A binder at this site faces an awkward chemical mix: an exposed strand whose backbone needs hydrogen-bond partners, greasy side chains that need covering, and acidic and basic groups close by. The target is an HPr family phosphocarrier protein from Aquibacillus, or possibly one domain of it.

Target sequence: MYIKEIRVNRFLNAQDIAALTNLASKYVSDITLESKHYKINVKSMLGLLSLVLDKGTEVSIIAKGDDDREAMLAISAFLEEES

The binder is a nanobody, numbered sequentially along its chain rather than by an antibody scheme.

Starting sequence: QVQLVESGGGSVQAGGSLRLSCAASGNLSSFRYVGWFRQAPGKEREGVAALNTRWGRTYYADSVKGRFTVSLDNAKNTVYLQMNSLKPEDTALYYCAAWDSKYFSFSFEPGEIDYWGQGTQVTVSA

Computed backbone of the complex, before any changes:
């Protein structure tokens, strides 16, 4: 299990949410975004679309599984990428 | 500057319970995370449970989820690990830990842990 607190550094439209879901789906690990107010599986497009995930939002990424470190690096890089 | 002292370890039969305590010389809630790691003989140290002190979120290794509970008593400045339904594979030296790093892993020895206790032995007989 790998845990990382990050600050989202990009704006995320529906296409970006689909890209994030597709990226997460390349990994066998369970990947969750957590904040004070929510806990959502990153592989769930419907879950992600229900979030307010704006630039500047602080979230925790939790990755669990055989490829959890690789999943963490990919998801955190995607969300921390400046846009 | 912070010293962590574990207690409550011992021998117990499979199916039994133990409660570990970790008393600290400094304010535990000033760290981002507090938690427990363990090391069985011949194995690498692994994360067991962690608590985020700001929001109270807890994280558990899959092997202990549903059986172990981590908690923090701010008034006593003590972190606890309640261990229920103990199994022989839970036999290990258990370490209390506190850290400010925004990231950690249960699967690796994290270089980002700021303070470790000396450990308390837990032995579970079949």
């Amino acid at each position: 299990m790998y845990i990382k607190e990050i600050r989202v550094n990009r704006f995320l439209n529906a296409q970006d949410i689909a890209a994030l879901t597709n990226l997460a789906s390349k990994y066998v690990s369970d990947i969750t975004l957590e904040s004070k107010h929510y806990k959502i599986n990153v592989k769930s497009m419907l879950g992600l679309l229900s979030l307010v995930l704006d630039k500047g939002t602080e979230v925790s990424i939790i990755a669990k599984g055989d490829d959890d470190r690789e999943a963490m690096l990919a998801i955190s890089a995607f969300l921390e990428e400046e846009s | 500057q912070v010293q962590l002292v574990e207690s409550g370890g011992g021998s117990v039969q499979a199916g039994g319970s133990l409660r570990l305590s970790c008393a600290a010389s400094g304010n535990l809630s000033s760290f981002r995370y507090v938690g427990w790691f363990r090391q069985a003989p011949g194995k690498e140290r692994e994360g067991v449970a962690a608590l985020n002190t700001r929001w109270g979120r807890t994280y558990y290794a899959d092997s202990v989820k549903g059986r172990f509970t981590v908690s923090l008593d701010n008034a006593k400045n003590t972190v606890y690990l309640q261990m229920n339904s103990l199994k022989p594979e839970d036999t290990a030296l258990y370490y209390c830990a506190a850290w400010d790093s925004k990231y950690f892993s249960f699967s690796f020895e994290p270089g980002e842990i700021d303070y470790w206790g000396q450990g308390t032995q837990v032995t579970v007989s079949a």

All structures and outcomes here are computed, and none has been tested experimentally.

At the start, the binder's CDR3 loop pairs backbone to backbone with the target's first strand, from Met1 to Glu5. CDR1 and CDR2 gather around target Glu5, and CDR2 also reaches target Glu34. Each round makes replacements in the binder and compares the variant with the reference, the best design so far.

## Round 1

What do Arg57 to Phe, Lys102 to Asn and Phe104 to Tyr do to binding strength? Arg57 forms a salt bridge with target Glu34, while Lys102 and Phe104 pair with the backbone of target Glu5 and Ile3, respectively.

Predicted binding falls sharply. Both backbone pairings survive, but Phe57 lies against target Ser35 and Lys36, abandoning Glu34. That loss may matter, though the three effects cannot be separated.

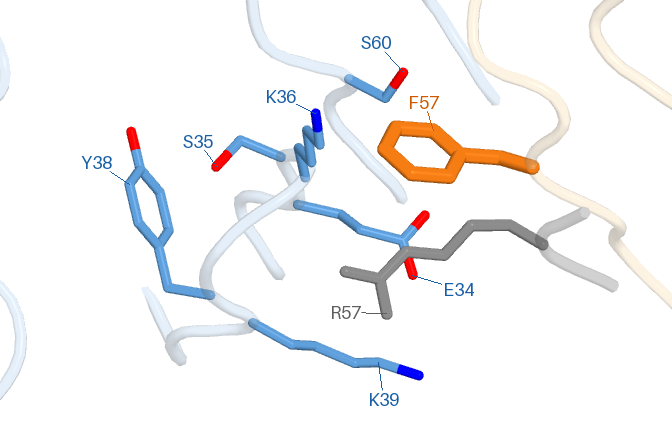
Arg57 to Phe near target Glu34, Ser35 and Lys36, with the old side chain gray, the new one orange and target residues blue. Only one of the repeated predictions is pictured each time, with dashes for its possible hydrogen bonds; some don't hold up in repeat predictions, and the text doesn't count them.

## Round 2

Is binding preserved with Tyr59 to Lys? The tyrosine covers target Met1, Ile3 and Ile62 and hydrogen-bonds to Glu34.

No, it is predicted to be much weaker, and no reliable pose emerges. A flexible, charged chain is probably a poor cover for this hydrophobic patch.

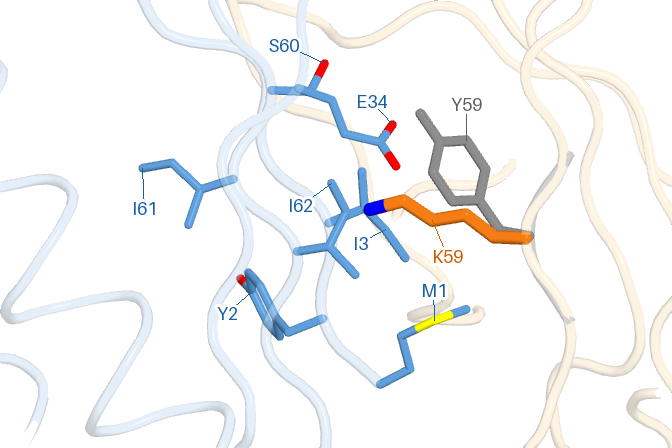
Tyr59 to Lys, overlaid on the reference pose, near target Met1, Ile3, Glu34 and Ile62.

## Round 3

Is Phe106 to Val worth making? Phe106 rests on target Met1 and pairs with its backbone.

Probably not: a large drop in binding is predicted, with no trustworthy pose. Valine may be too short to replace the ring's contact with the methionine.

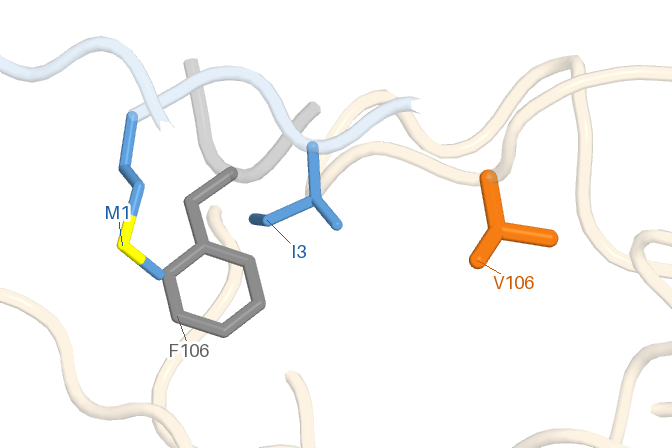
Phe106 to Val, overlaid on the reference pose, beside target Met1 and Ile3.

## Round 4

True or false: a variant with Arg54 to Tyr, Tyr103 to Gln and Phe104 to Tyr binds about as well as the reference? Arg54 bridges to target Glu5, Tyr103 lies on target Tyr2 and Lys4, and Phe104 touches target Ile3.

False; it is predicted to bind far worse. Its placement is uncertain, so the contacts cannot show which replacement is responsible.

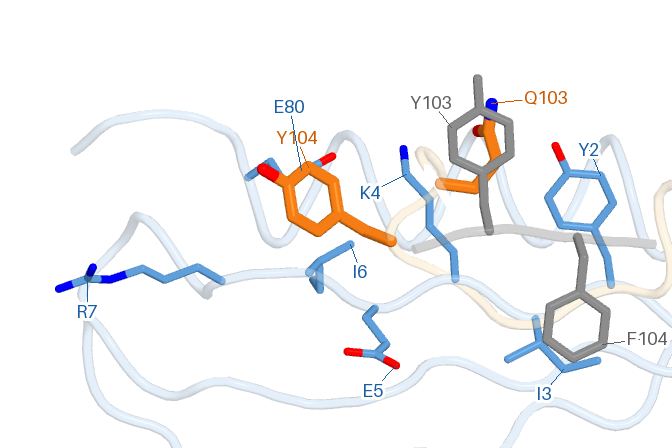
Phe104 to Tyr and Tyr103 to Gln, overlaid on the reference pose, along target Tyr2, Ile3 and Lys4.

## Round 5

How does Tyr59 to Ile affect binding? This again alters the ring that spans target Met1, Ile3, Ile62 and Glu34.

Predicted binding decreases, though less than with lysine. Ile59 still touches target Met1 and Ile3 but misses Ile62 and cannot hydrogen-bond to Glu34. Hydrophobic character seems to do only part of the tyrosine's job.

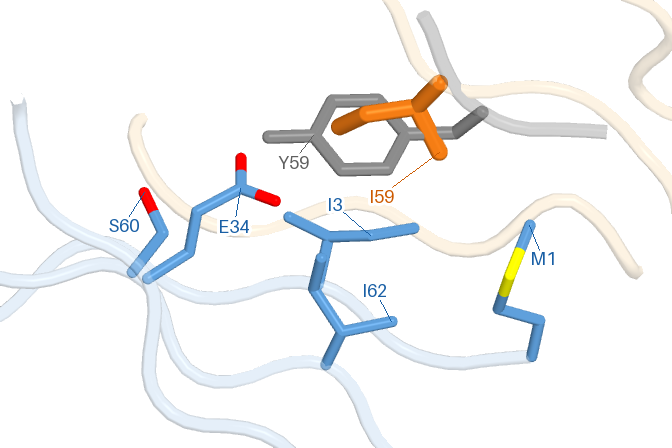
Tyr59 to Ile near target Met1, Ile3, Glu34 and Ile62.

## Round 6

Does binding survive Tyr33 to Arg, Arg57 to Leu and Phe106 to Tyr? Tyr33 hydrogen-bonds to target Glu5, while Arg57 meets target Glu34 and Phe106 meets target Met1.

No, it is greatly reduced in the prediction, which finds no dependable pose. Three separate contact points change at once, so none can be singled out.

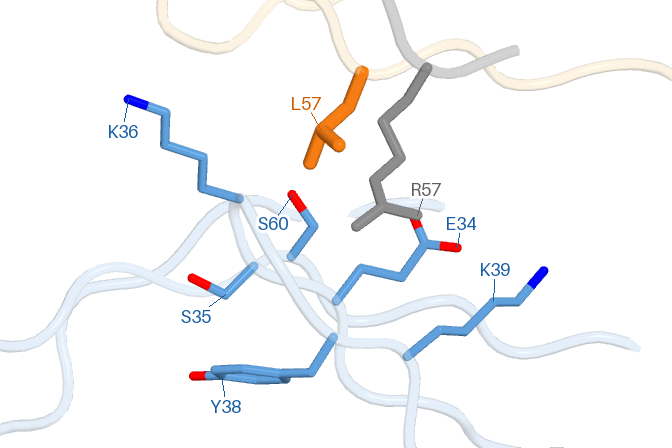
Arg57 to Leu near target Glu34, Ser35 and Lys36.

## Round 7

Are Arg57 to Gln, Lys102 to Asn and Tyr103 to His worthwhile? The old residues meet target Glu34 and Ser35, target Glu5, and target Tyr2 and Lys4, respectively.

Probably, yes. A gain is predicted, and this variant becomes the reference. Gln57 stays against target Glu34 without a salt bridge, His103 keeps the tyrosine's partners, and Asn102 adds a hydrogen bond to the backbone of target Glu5. That bond may help, but it also forms in round 1, so it guarantees nothing.

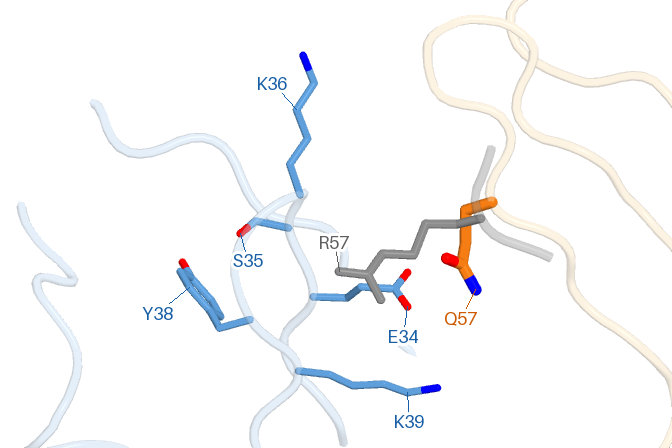
Arg57 to Gln near target Glu34, Ser35 and Lys36.

## Round 8

Arg54 to Tyr, which alters a salt-bridge partner of target Glu5, leaves binding about the same: true or false?

False; the variant is expected to bind worse. Tyr54 makes no lasting contact with the target, so a charge pair is apparently given up for nothing in return.

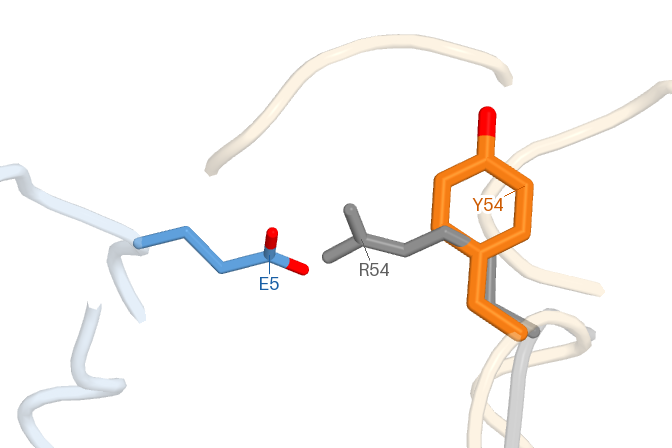
Arg54 to Tyr near target Glu5.

## Round 9

What is the impact of Trp55 to Lys, His103 to Tyr and Ser105 to Arg? Trp55 leans on target Lys36, His103 on target Tyr2 and Lys4, and Ser105 on target Tyr2.

Predicted binding increases, and all three are carried forward. Lys55 takes over from Arg54 in bridging to target Glu5, and Tyr103 keeps the same partners. Arg105 lies against target Tyr2 and Arg69, despite sharing the latter's charge. The new bridge or the broader packing could explain the gain.

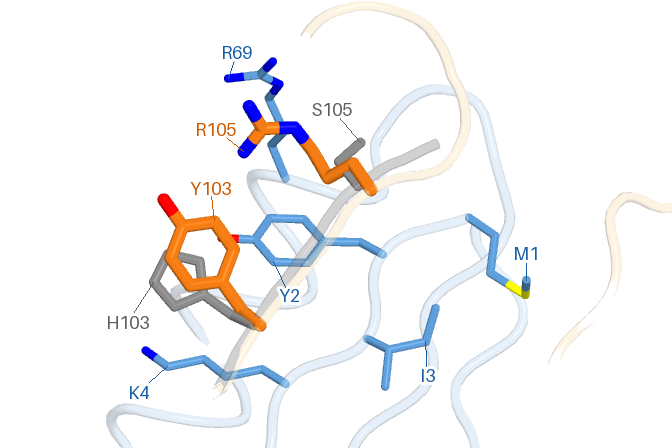
Ser105 to Arg and His103 to Tyr near target Tyr2, Lys4 and Arg69.

## Round 10

Is binding maintained with Phe106 to Tyr, which adds a hydroxyl to the ring on target Met1?

No, a steep decline is predicted. Tyr106 keeps both the packing and the backbone bond, while Arg105 loses touch with target Arg69. The hydroxyl may be poorly accommodated, but the contacts hardly explain so large an effect.

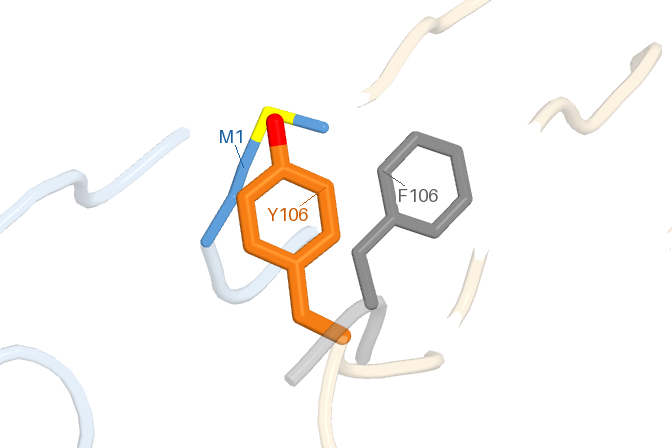
Phe106 to Tyr beside target Met1.

## Round 11

Would Asn52 to Val, Tyr103 to Val and Phe108 to Met pay off? Asn52 hydrogen-bonds to target Glu5, Tyr103 covers target Tyr2 and Lys4, and Phe108 has no regular partner on the target.

Probably not; binding is predicted to fall a long way. Val103 keeps its neighbours and Met108 stays clear, but Val52 touches target Glu5 without bonding to it. Tyr33 also loses its bond to that glutamate, and Phe106 its backbone bond to target Met1. These polar losses plausibly add up.

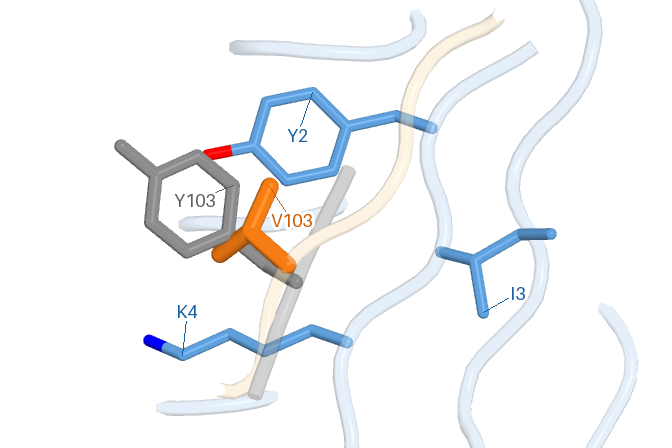
Tyr103 to Val near target Tyr2, Ile3 and Lys4.

## Round 12

Is it true that Tyr33 to Arg makes little difference? The tyrosine lies against target Glu5 and hydrogen-bonds to it.

No; the variant is modelled to bind much worse. Arg33 gains a salt bridge to target Glu5, but Arg32 and Lys55 lose theirs, and Gln57 leaves target Glu34. Another positive charge seems to compete with the existing ones.

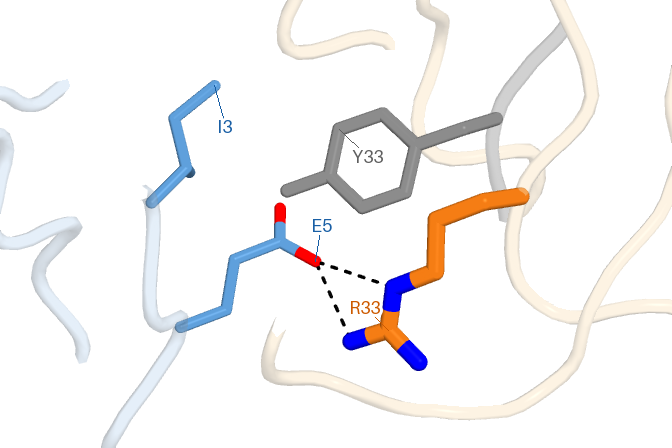
Tyr33 to Arg near target Ile3 and Glu5.

## Round 13

How does binding respond to Phe104 to Leu, Phe106 to Val and Glu109 to Ser? The rings sit on target Ile3 and Met1, and Glu109 forms a salt bridge with target Arg69.

Predicted strength drops heavily, and no convincing pose is found. Val106 may suffice to explain this, given round 3, so little is learned about the other two.

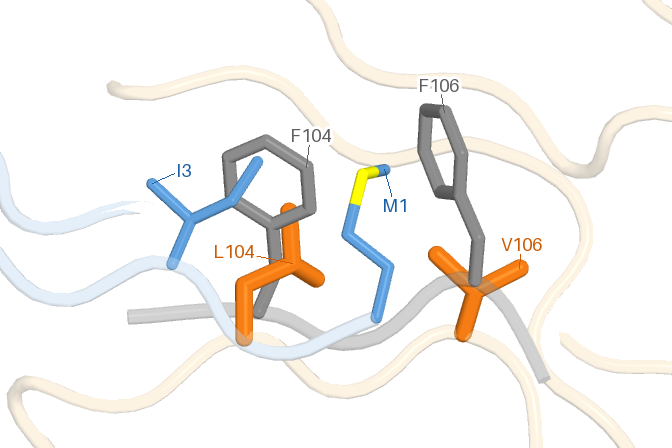
Phe104 to Leu and Phe106 to Val near target Met1 and Ile3.

## Round 14

Is binding preserved with Trp99 to Gln, at a CDR3 position with no persistent target contact?

It is predicted to improve, making this the new reference. Gln99 does not engage the target either. Tyr33 now packs against target Ile3 and Tyr59 against target Met1, while Phe104 loses its packing on Ile3 and Glu109 its bridge to target Arg69. The effect is presumably indirect, perhaps because removing a bulky ring lets the loops resettle.

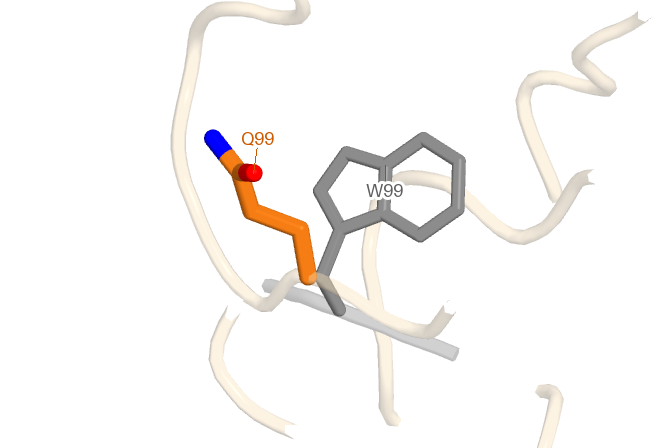
Trp99 to Gln, with no target residue near enough to be drawn.

## Round 15

Are Tyr33 to His, Tyr103 to Phe and Ser107 to Asn worth trying? Tyr33 now rests on target Ile3, Tyr103 covers target Tyr2 and Lys4, and Ser107 grazes target Met1.

Probably not, as a large loss is predicted. Phe103 keeps its partners and Asn107 remains peripheral, while His33 bonds to target Glu5 instead of covering Ile3. Gln57 and Tyr59 both let go of target Glu34, and Tyr59 of Met1, so a loosened CDR2 may be the cost.

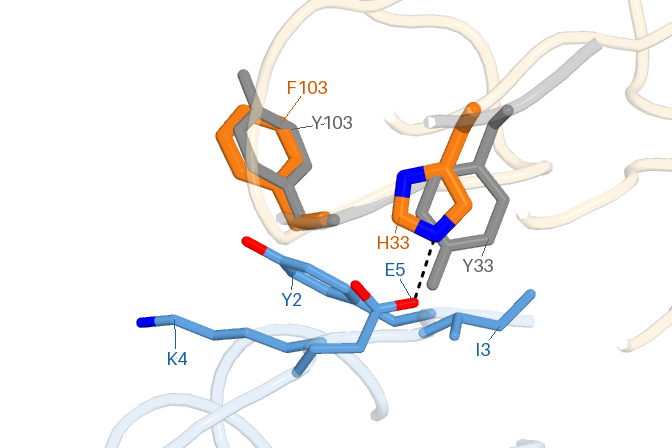
Tyr103 to Phe and Tyr33 to His along target Tyr2, Ile3, Lys4 and Glu5.

## Round 16

True or false: Phe104 to Asn, Arg105 to Lys and Phe106 to Met leave binding roughly level? The phenylalanines pair with the backbone of target Ile3 and Met1, and Arg105 lies on target Tyr2 and Arg69.

False; predicted binding is far weaker. The pose shifts and the strand pairing slips by two residues: Asn104 now pairs with target Glu5, Met106 with Ile3 and Phe108 with Met1. The original side chains may help hold the loop in register.

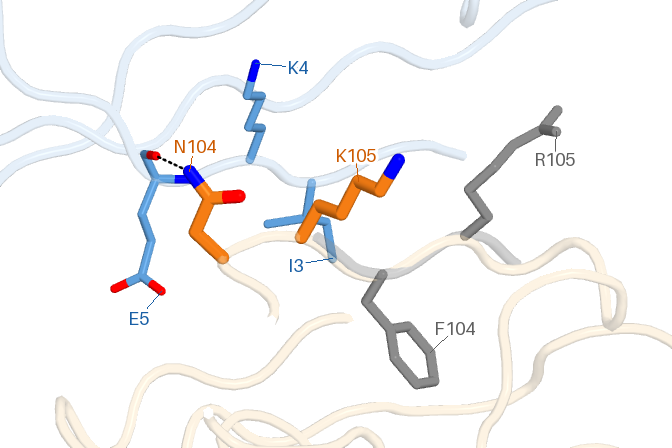
Phe104 to Asn and Arg105 to Lys near target Ile3, Lys4 and Glu5, with the reference overlaid on the variant's pose.

## Round 17

What effect does Asn102 to Ile have? The asparagine bonds to the backbone of target Glu5 through both its main chain and its side chain.

Computed binding decreases greatly. Ile102 keeps only the main-chain bond, since its side chain has no polar group. This suggests that the amide's extra bond is valuable, though the branched shape could also hurt.

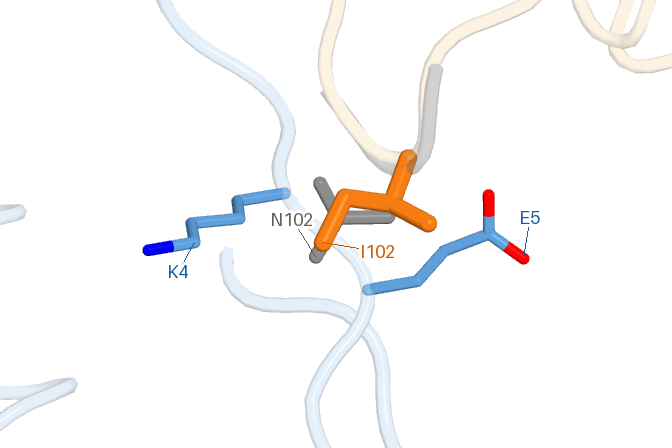
Asn102 to Ile beside target Lys4 and Glu5.

## Round 18

Does binding hold up with Tyr59 to Gly, which removes the side chain touching target Met1, Ile3, Ile62 and Glu34?

No, it is predicted to be much reduced. Gly59 only brushes target Met1 and Ile3. Gln57 picks up hydrogen bonds to target Glu34 and Ser60, but these apparently cannot make up for the uncovered hydrophobic patch.

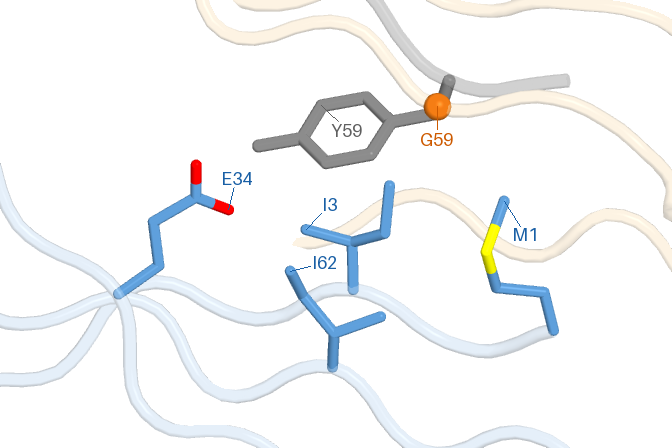
Tyr59 to Gly near target Met1, Ile3, Glu34 and Ile62.

## Round 19

Is there anything to gain from Tyr33 to Ala, Tyr59 to Arg and Asn102 to Gln? Both tyrosines cover target Ile3, Tyr59 also reaching Met1, Ile62 and Glu34, while Asn102 holds the backbone of target Glu5.

Probably not; a severe fall in binding is predicted, and the pose is unresolved. Losing both rings from the hydrophobic patch is a plausible cause, although no replacement is isolated.

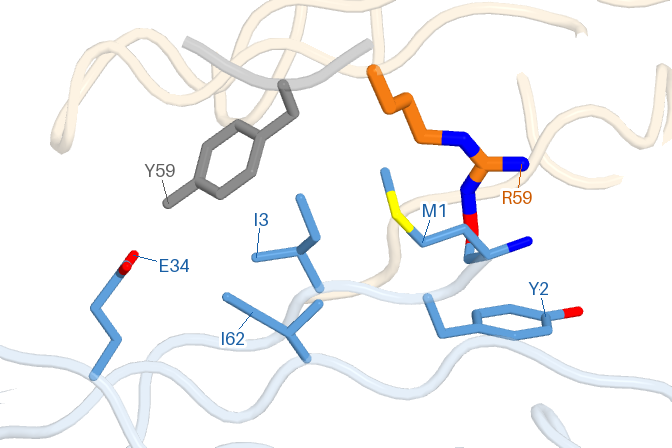
Tyr59 to Arg, overlaid on the reference pose, near target Met1, Ile3, Glu34 and Ile62.

## What this target wants

The best design comes from round 14. It carries Trp55 to Lys, Arg57 to Gln, Trp99 to Gln, Lys102 to Asn and Ser105 to Arg, with position 103 back at tyrosine. It is predicted to bind far better than the start, with a confidently modelled interface.

Final sequence: QVQLVESGGGSVQAGGSLRLSCAASGNLSSFRYVGWFRQAPGKEREGVAALNTRKGQTYYADSVKGRFTVSLDNAKNTVYLQMNSLKPEDTALYYCAAQDSNYFRFSFEPGEIDYWGQGTQVTVSA

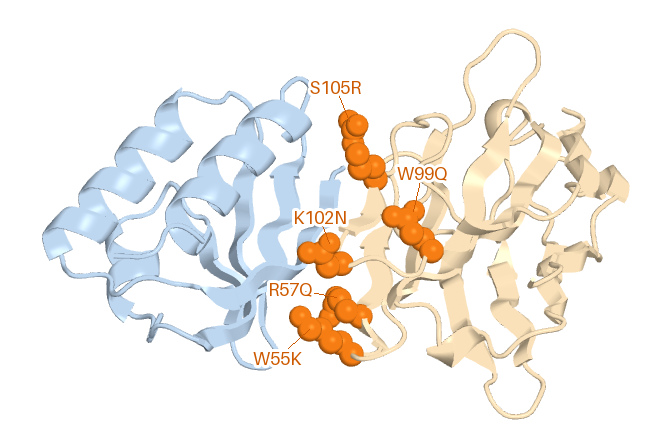
The final complex, with the target pale blue, the binder pale orange and side chains that differ from the start shown as orange spheres.

The predictions favor a CDR3 that pairs in register with the target's first strand, through binder positions 102, 104 and 106. They prefer asparagine's amide to isoleucine at 102, and phenylalanine to valine or tyrosine at 106. Every improved design keeps Phe104 and a ring at 103, over target Tyr2 and Lys4.

On the hydrophobic patch they favor binder Tyr59, which covers target Met1, Ile3 and Ile62 while bonding to Glu34, with Tyr33 alongside. Target Glu5 is well served by binder Arg32, Lys55 and the polar Asn52. Behind the interface, glutamine is preferred to tryptophan at binder position 99.

The predictions argue against shrinking or charging position 59, crowding target Glu5 with an arginine at 33, and replacing the side chains from 104 to 106 wholesale.